How does a small helical protein grip a surface where greasy side chains lie among charged ones? The target, an antitoxin SocA-like Panacea domain-containing protein from Hyphomicrobiales, offers a mostly helical site that mixes tryptophan, isoleucine and leucine with lysine and arginine. A binder must cover the nonpolar parts without stranding polar groups away from water. All structures and binding effects described here come from computer prediction, not from experiment.

Target: MPRHSPSSIANEFLKRRGSSEYPSQMYIQKLVAIANGWNLAINGEPLVNAAPQAWKNGPVFRQIWDFIKEGGHKGPSCEIADPVTGQIAIAHISGSEQDIIDHVWKKYRNYTPQQLSNLTHQANSPWAYAYFEKGRNAEIDTERTRQYYIKLALAGRSNLAEEQSLSAAGRINAA

Starting binder: MSDEEDVRFEFKAIFNAIKLILKEKGKNYKFTKEEMEILKKALGFSEKQVKEFIDEIYKKHLA

Modelled complex:
Amino acid sequence: MPRHSPSSIANEFLKRRGSSEYPSQMYIQKLVAIANGWNLAINGEPLVNAAPQAWKNGPVFRQIWDFIKEGGHKGPSCEIADPVTGQIAIAHISGSEQDIIDHVWKKYRNYTPQQLSNLTHQANSPWAYAYFEKGRNAEIDTERTRQYYIKLALAGRSNLAEEQSLSAAGRINAA
Amino acid sequence: MSDEEDVRFEFKAIFNAIKLILKEKGKNYKFTKEEMEILKKALGFSEKQVKEFIDEIYKKHLA
Repeated sequence: MPRHSPSSIANEFLKRRGSSEYPSQMYIQKLVAIANGWNLAINGEPLVNAAPQAWKNGPVFRQIWDFIKEGGHKGPSCEIADPVTGQIAIAHISGSEQDIIDHVWKKYRNYTPQQLSNLTHQANSPWAYAYFEKGRNAEIDTERTRQYYIKLALAGRSNLAEEQSLSAAGRINAA
Repeated sequence: MSDEEDVRFEFKAIFNAIKLILKEKGKNYKFTKEEMEILKKALGFSEKQVKEFIDEIYKKHLA
């Protein structure tokens, strides 16, 4: 089964970050949630073996939260340990899964916290459904997540083509 | 900042969505008018080209 622990996927992002800057724990939580969504859309399966919960400030994987809250509140300074074994949580990532993690990191590592929140808190997002319709801390639905990321892909390609056409005609600047 | 990688990444998601539909529903699944218009716009294809693309996915990956 290729489903990985949330902490092991968080560690894939922490390895890429290195020691130069440590984003907040909520930033890491959002990256893992985004990677899970793209894996659902591209590979048809969850990347992680647990659903995130809809907290006020975004999607939260409880396993990651439980590790971080005791070691500090600004995010981990090191890779996350498995609480049972004490060893660094490791995912055995397939090539396709690694491509997704690399892309998510490359695209979003320079987003501001506000930009990342805008992405994850859209009104039609699976987070919004869980938070507003099911209640605070409700699990975010996996099938709604998959469908949301398919819609993002369709919209992204459609918007790019429309923007290129409008830019060529100069209409983007008039709007 | 890599628009080329974004486009490829998004294409993979669309490709897999079509493949999964065909695998679960069969070769003769009738995409709705709305679905077809969305695919035409997202892929930059005519309706004929979208139908050919769908047929090729089935033939090469599922048949």

The starting binder, our first baseline, makes most of its contacts through helix 1, with help from helix 2. Mutations are always in the binder, and each mutant is built on the current baseline and compared with it.

Asn16Trp + Leu43Gln is strongly disfavored by the calculation. In helix 1, Asn16 hydrogen-bonds to the backbone of target Ala41 and rests against target Ile42, while Leu43 in helix 2 only grazes target Arg157. The mutant cannot be placed reliably on the target. A bulky indole may not fit where the small amide sat, but the two mutations cannot be judged separately.

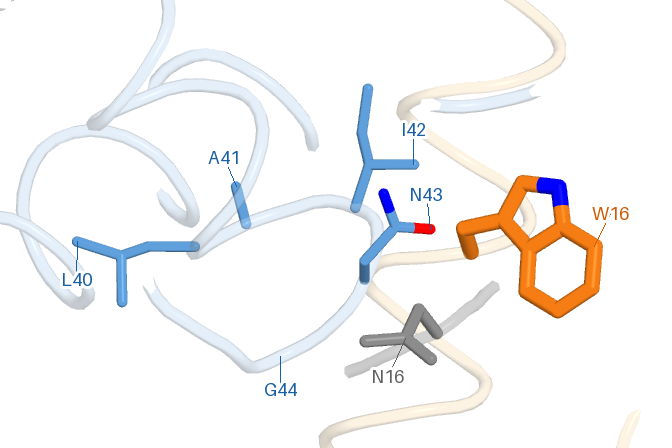
Asn16Trp near target Ala41 and Ile42, with the old side chain in gray, the new one in orange and target residues in blue. Dashes in these pictures mark polar contacts in a single prediction; the text goes by what most predictions agree on, which may be fewer bonds.

Asn16Lys alone also ranks far worse, again without a dependable binding arrangement. Lysine can donate hydrogen bonds, but it is longer than asparagine and charged. The inference is that the backbone of target Ala41 suits a short, neutral partner.

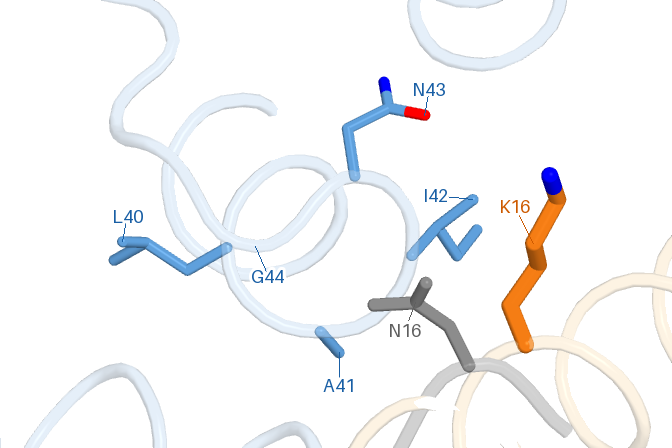
Asn16Lys beside target Ala41 and Ile42.

With Asp6Glu + Phe11Leu, predicted affinity increases. Both sit in helix 1. Glu6 gives up the aspartate's hydrogen bond to target His103 but keeps the salt bridge to target Lys107, and its longer chain now lies against that lysine. Leu11 touches target Arg157, as phenylalanine did. Nearby contacts shift too, with binder Met1 reaching target His103 and binder Ile14 leaving target Ala153. Neither mutation can take sole credit, and both enter the baseline.

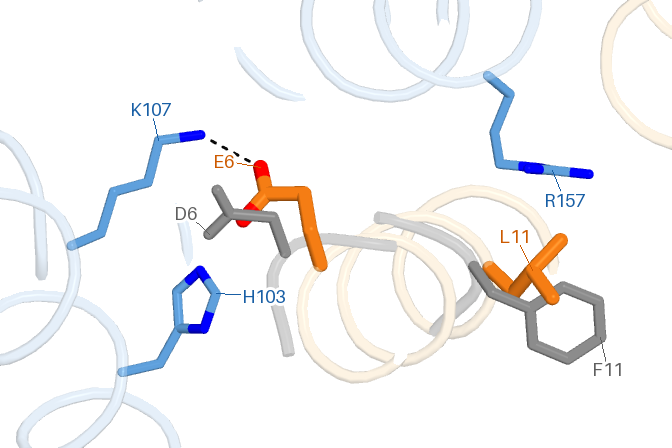
Asp6Glu + Phe11Leu with target His103, Lys107 and Arg157.

Val7Ala + Ile38Thr + Phe53Ser outperforms that baseline in silico. Each side chain shrinks, yet Ala7 in helix 1 still meets target Arg157, and Thr38 in helix 2 still meets target Leu154. Position 53, in helix 3, has no persistent contact before or after. Binder Ile14 regains target Ala153, perhaps because the helix settles differently, but the contacts explain little. All three mutations are carried forward.

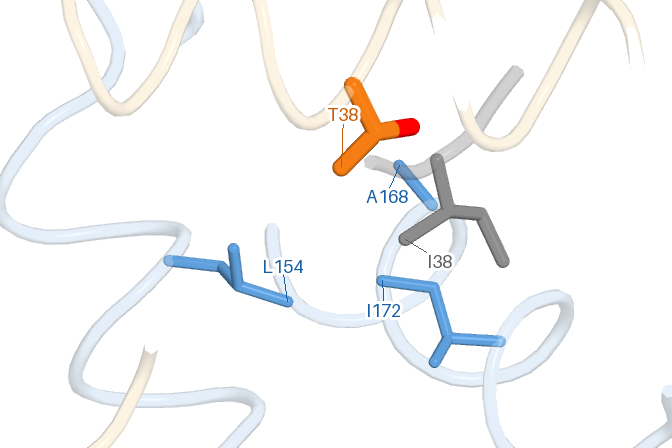
Ile38Thr with target Leu154, Ala168 and Ile172.

For Phe9Tyr + Ile14Met + Lys41Asn, the modelled interface deteriorates sharply, leaving no trustworthy placement. In helix 1, Phe9 nestles among target Trp38, Ile42, Ile100 and His103, and Ile14 covers target Ala153, Leu154 and Arg157. Lys41 in helix 2 is by now only marginally in contact. Burying a tyrosine hydroxyl could be costly, as could replacing branched isoleucine with flexible methionine, but the cause is not isolated.

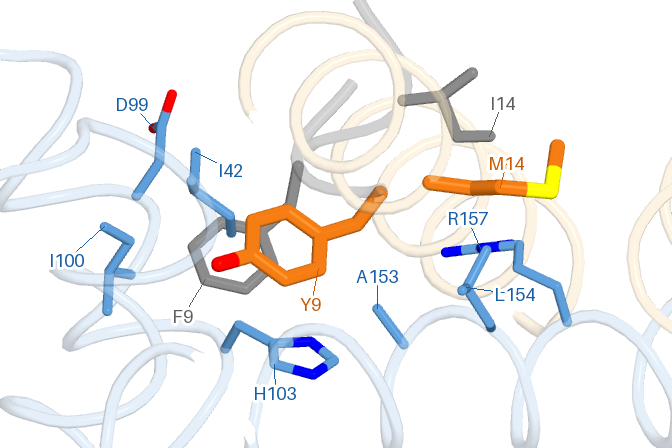
Phe9Tyr + Ile14Met with target Ile42, Ile100, His103, Ala153, Leu154 and Arg157.

Glu10Phe is favored by the calculation. The glutamate in helix 1 lay against target Ala153, Gly156 and Arg157 without forming a salt bridge. Phenylalanine keeps these neighbors and also reaches target Trp38 and Leu160. A ring probably suits this largely nonpolar patch better than a carboxylate, which is expensive to strip of water. Phe10 joins the baseline.

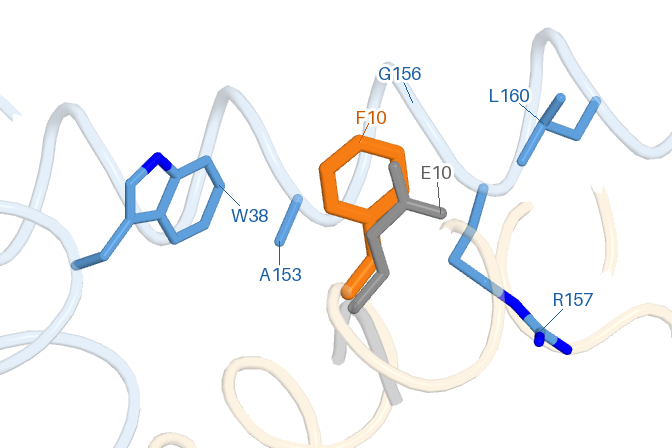
Glu10Phe among target Trp38, Ala153, Gly156, Arg157 and Leu160.

Met1Gln + Phe9Leu + Ala17Arg underperforms by a wide margin in silico, and no credible complex emerges. Met1, in the N-terminal loop, had lain across target His103, Lys106 and Lys107, and Ala17 in helix 1 against target Ile150. The mutant makes the terminus more polar, removes the ring at position 9 and brings a charge to a hydrophobic contact. Any of these could contribute.

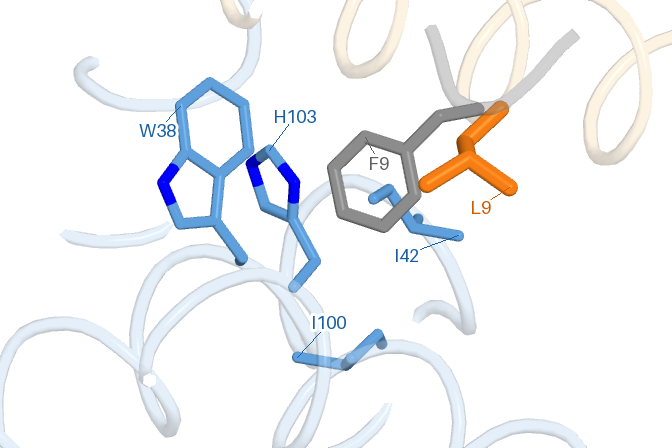
Phe9Leu with target Trp38, Ile42, Ile100 and His103.

Under Phe10Val, predicted affinity decreases steeply. Valine still touches target Trp38, Ala153 and Arg157 but loses Gly156 and Leu160, and a new hydrogen bond from binder Glu6 to target His103 does not compensate. Being hydrophobic is apparently not enough here: the ring's breadth seems to matter, and valine is also a poorer helix former.

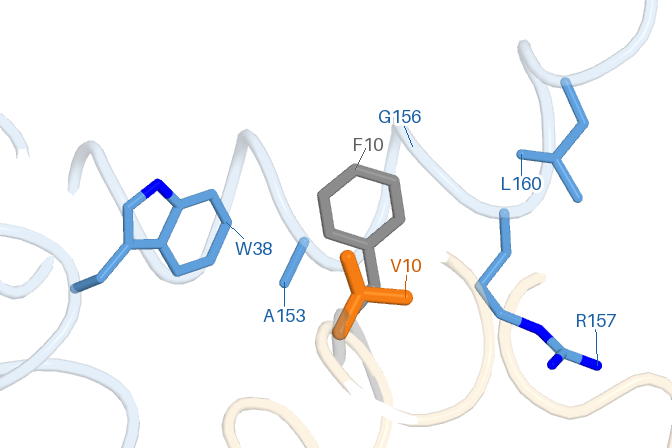
Phe10Val facing target Trp38, Ala153, Gly156, Arg157 and Leu160.

Arg8Val + Phe9Glu + Leu11Ile, all in helix 1, ranks far worse and has no well-defined position on the target. Arg8 and Leu11 only brush target Arg157 in the baseline. Suspicion therefore falls on Glu9, which would put a charge into the mostly nonpolar pocket that held the ring, although two added β-branched residues could also weaken the helix.

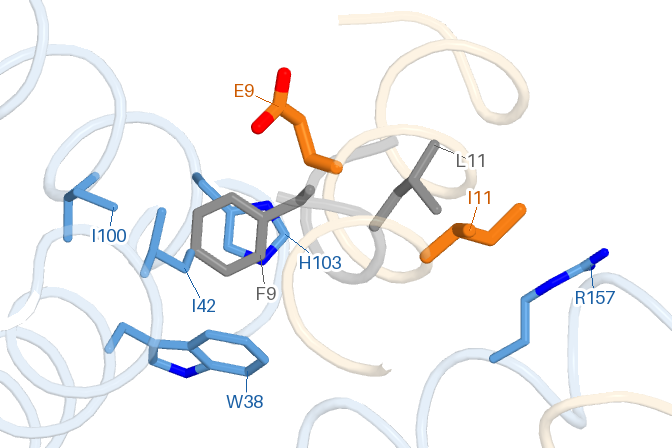
Phe9Glu + Leu11Ile with target Trp38, Ile42, Ile100, His103 and Arg157.

Glu5Leu is disfavored by the calculation. Glu5 in helix 1 forms a salt bridge with target Lys106, whereas leucine finds no lasting partner. Binder Leu43 gains a backbone hydrogen bond to target Arg157, but the lost charge pair presumably matters more.

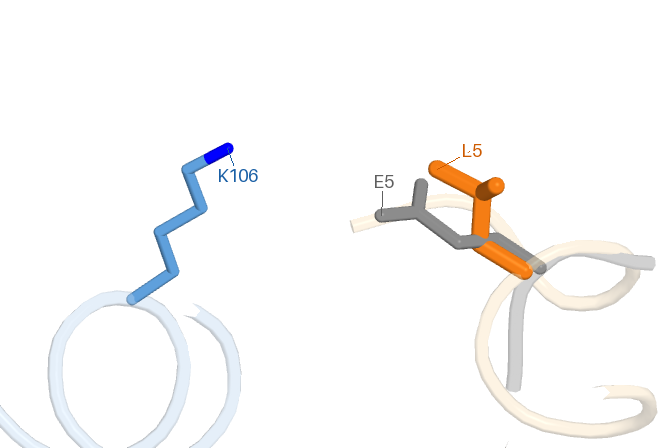
Glu5Leu near target Lys106.

With Phe15Val, the modelled interface improves. The phenylalanine in helix 1 had no consistent target contact, while valine touches Ala175 at the target's C-terminus. Binder Leu11 also settles against target Arg157, and binder Asn16 against target Ala41. Removing an unengaged ring may let the helix seat more snugly. This mutant becomes the baseline.

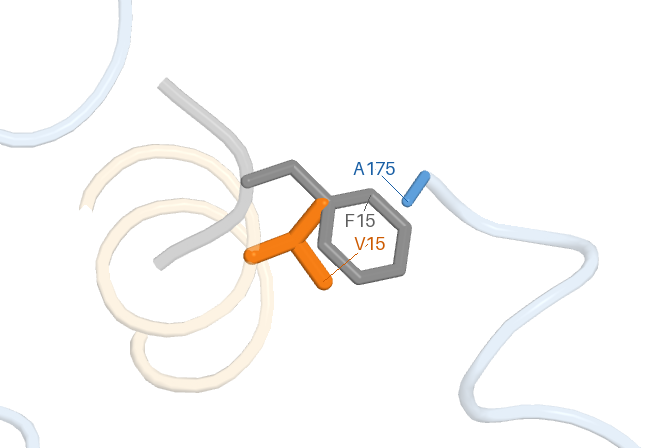
Phe15Val beside target Ala175.

Ala17Met leaves predicted affinity essentially unchanged. Methionine keeps the contact with target Ile150 and extends to Leu154, so there seems to be room here but little reward for filling it. Ala17 stays.

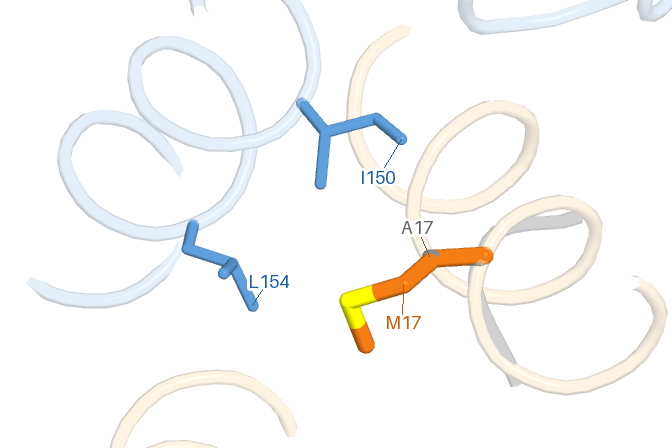
Ala17Met with target Ile150 and Leu154.

Phe9Met is heavily disfavored by the calculation. Methionine retains target Trp38, Ile42 and His103 but misses Ile100, and binder Met1 slips off target Lys106 and Lys107. As a lone mutation, it shows that position 9 matters in its own right. The pocket appears to need a rigid, flat ring of the right size and polarity, a reading consistent with the mutants carrying tyrosine, leucine or glutamate there.

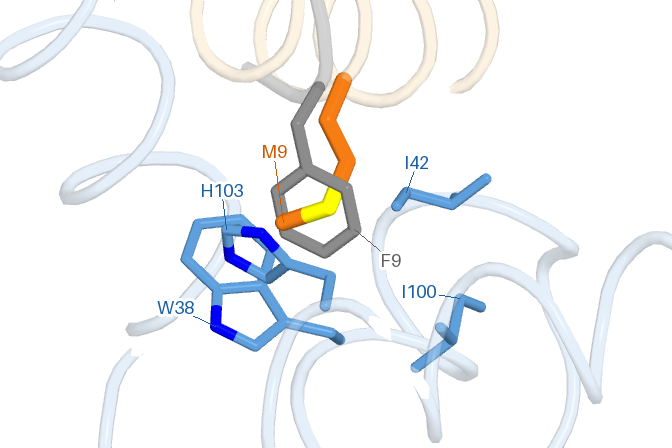
Phe9Met among target Trp38, Ile42, Ile100 and His103.

Ala7Val, restoring the starting residue, underperforms in silico. In this baseline, Ala7 makes a backbone hydrogen bond to target Arg157 and touches target Leu166. Valine loses both interactions and leans on target Arg157 and Leu160 instead. Valine did make that bond in the starting binder, so alanine's advantage may depend on how the helix now sits.

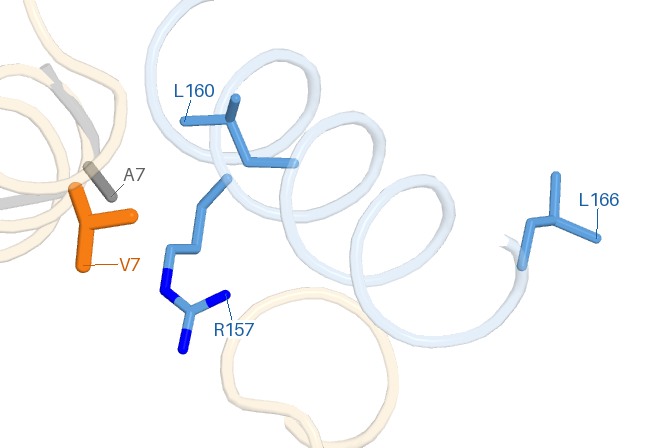
Ala7Val with target Arg157, Leu160 and Leu166.

Ala17Ser ranks about level with the baseline. Serine touches target Ile150 just as alanine does, which, together with the methionine result, suggests a forgiving position. Alanine is retained.

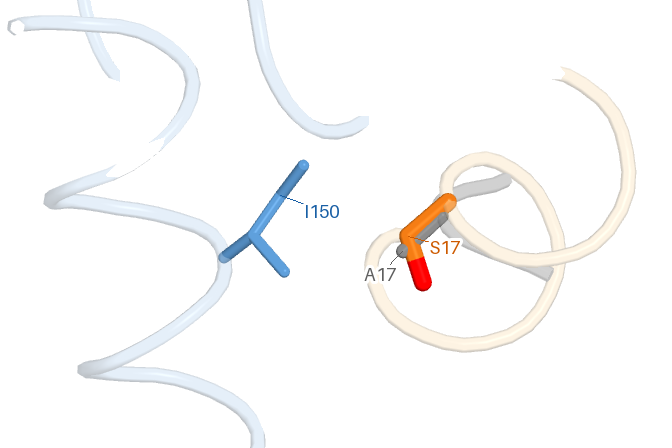
Ala17Ser next to target Ile150.

For Met1Glu + Leu43Ile + Lys60Phe, predicted affinity decreases. Glu1 gives up methionine's packing on target His103, Lys106 and Lys107 and only skims Lys106, despite the complementary charge. Ile43 gains a backbone hydrogen bond to target Arg157, while Phe60 in helix 3 loses the lysine's faint contact with target Ala175. The lost methionine packing is a plausible cause, though not a demonstrated one.

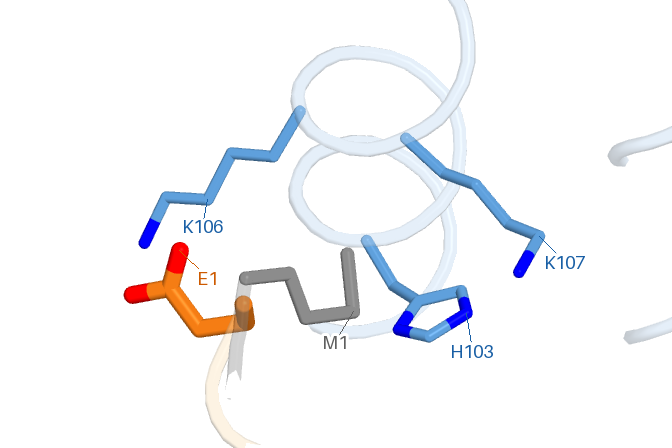
Met1Glu with target His103, Lys106 and Lys107.

The best design overall is thus the baseline established by Phe15Val. It carries Asp6Glu + Val7Ala + Glu10Phe + Phe11Leu + Phe15Val + Ile38Thr + Phe53Ser, ranks far better than the starting binder and has a confidently predicted interface.

Final binder: MSDEEEARFFLKAIVNAIKLILKEKGKNYKFTKEEMETLKKALGFSEKQVKESIDEIYKKHLA

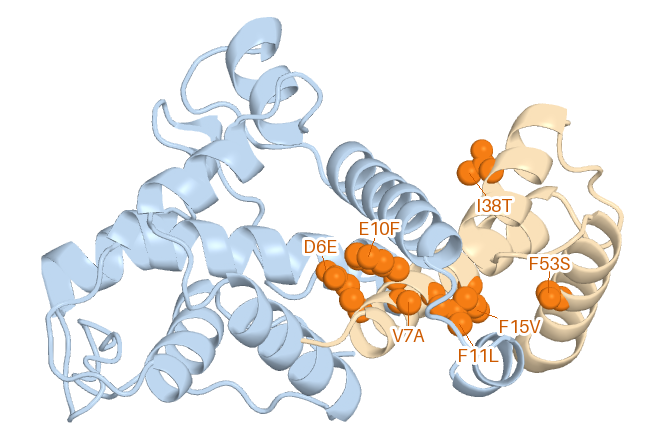
The whole final complex, with the target in pale blue, the binder in pale orange and side chains that differ from the start as orange spheres.

For this target, the predictions favor a binder helix anchored by neighboring aromatic rings: Phe9 against target Trp38, Ile42, Ile100 and His103, and Phe10 spanning target Trp38, Ala153, Gly156, Arg157 and Leu160. Further along, they favor the short amide of binder Asn16 at the backbone of target Ala41. At the binder's N-terminal end, acidic residues at positions 5 and 6 pair with target Lys106 and Lys107. Binder Met1 and Ile14 add nonpolar packing, although neither is tested alone.

Compact side chains are preferred at binder positions 7 and 15, while position 17 accepts alanine, serine or methionine. The calculations argue against replacing either anchoring ring with a nonaromatic side chain, putting a long, charged residue at position 16, or trading the salt bridge at position 5 for a hydrophobic group with nothing to cover.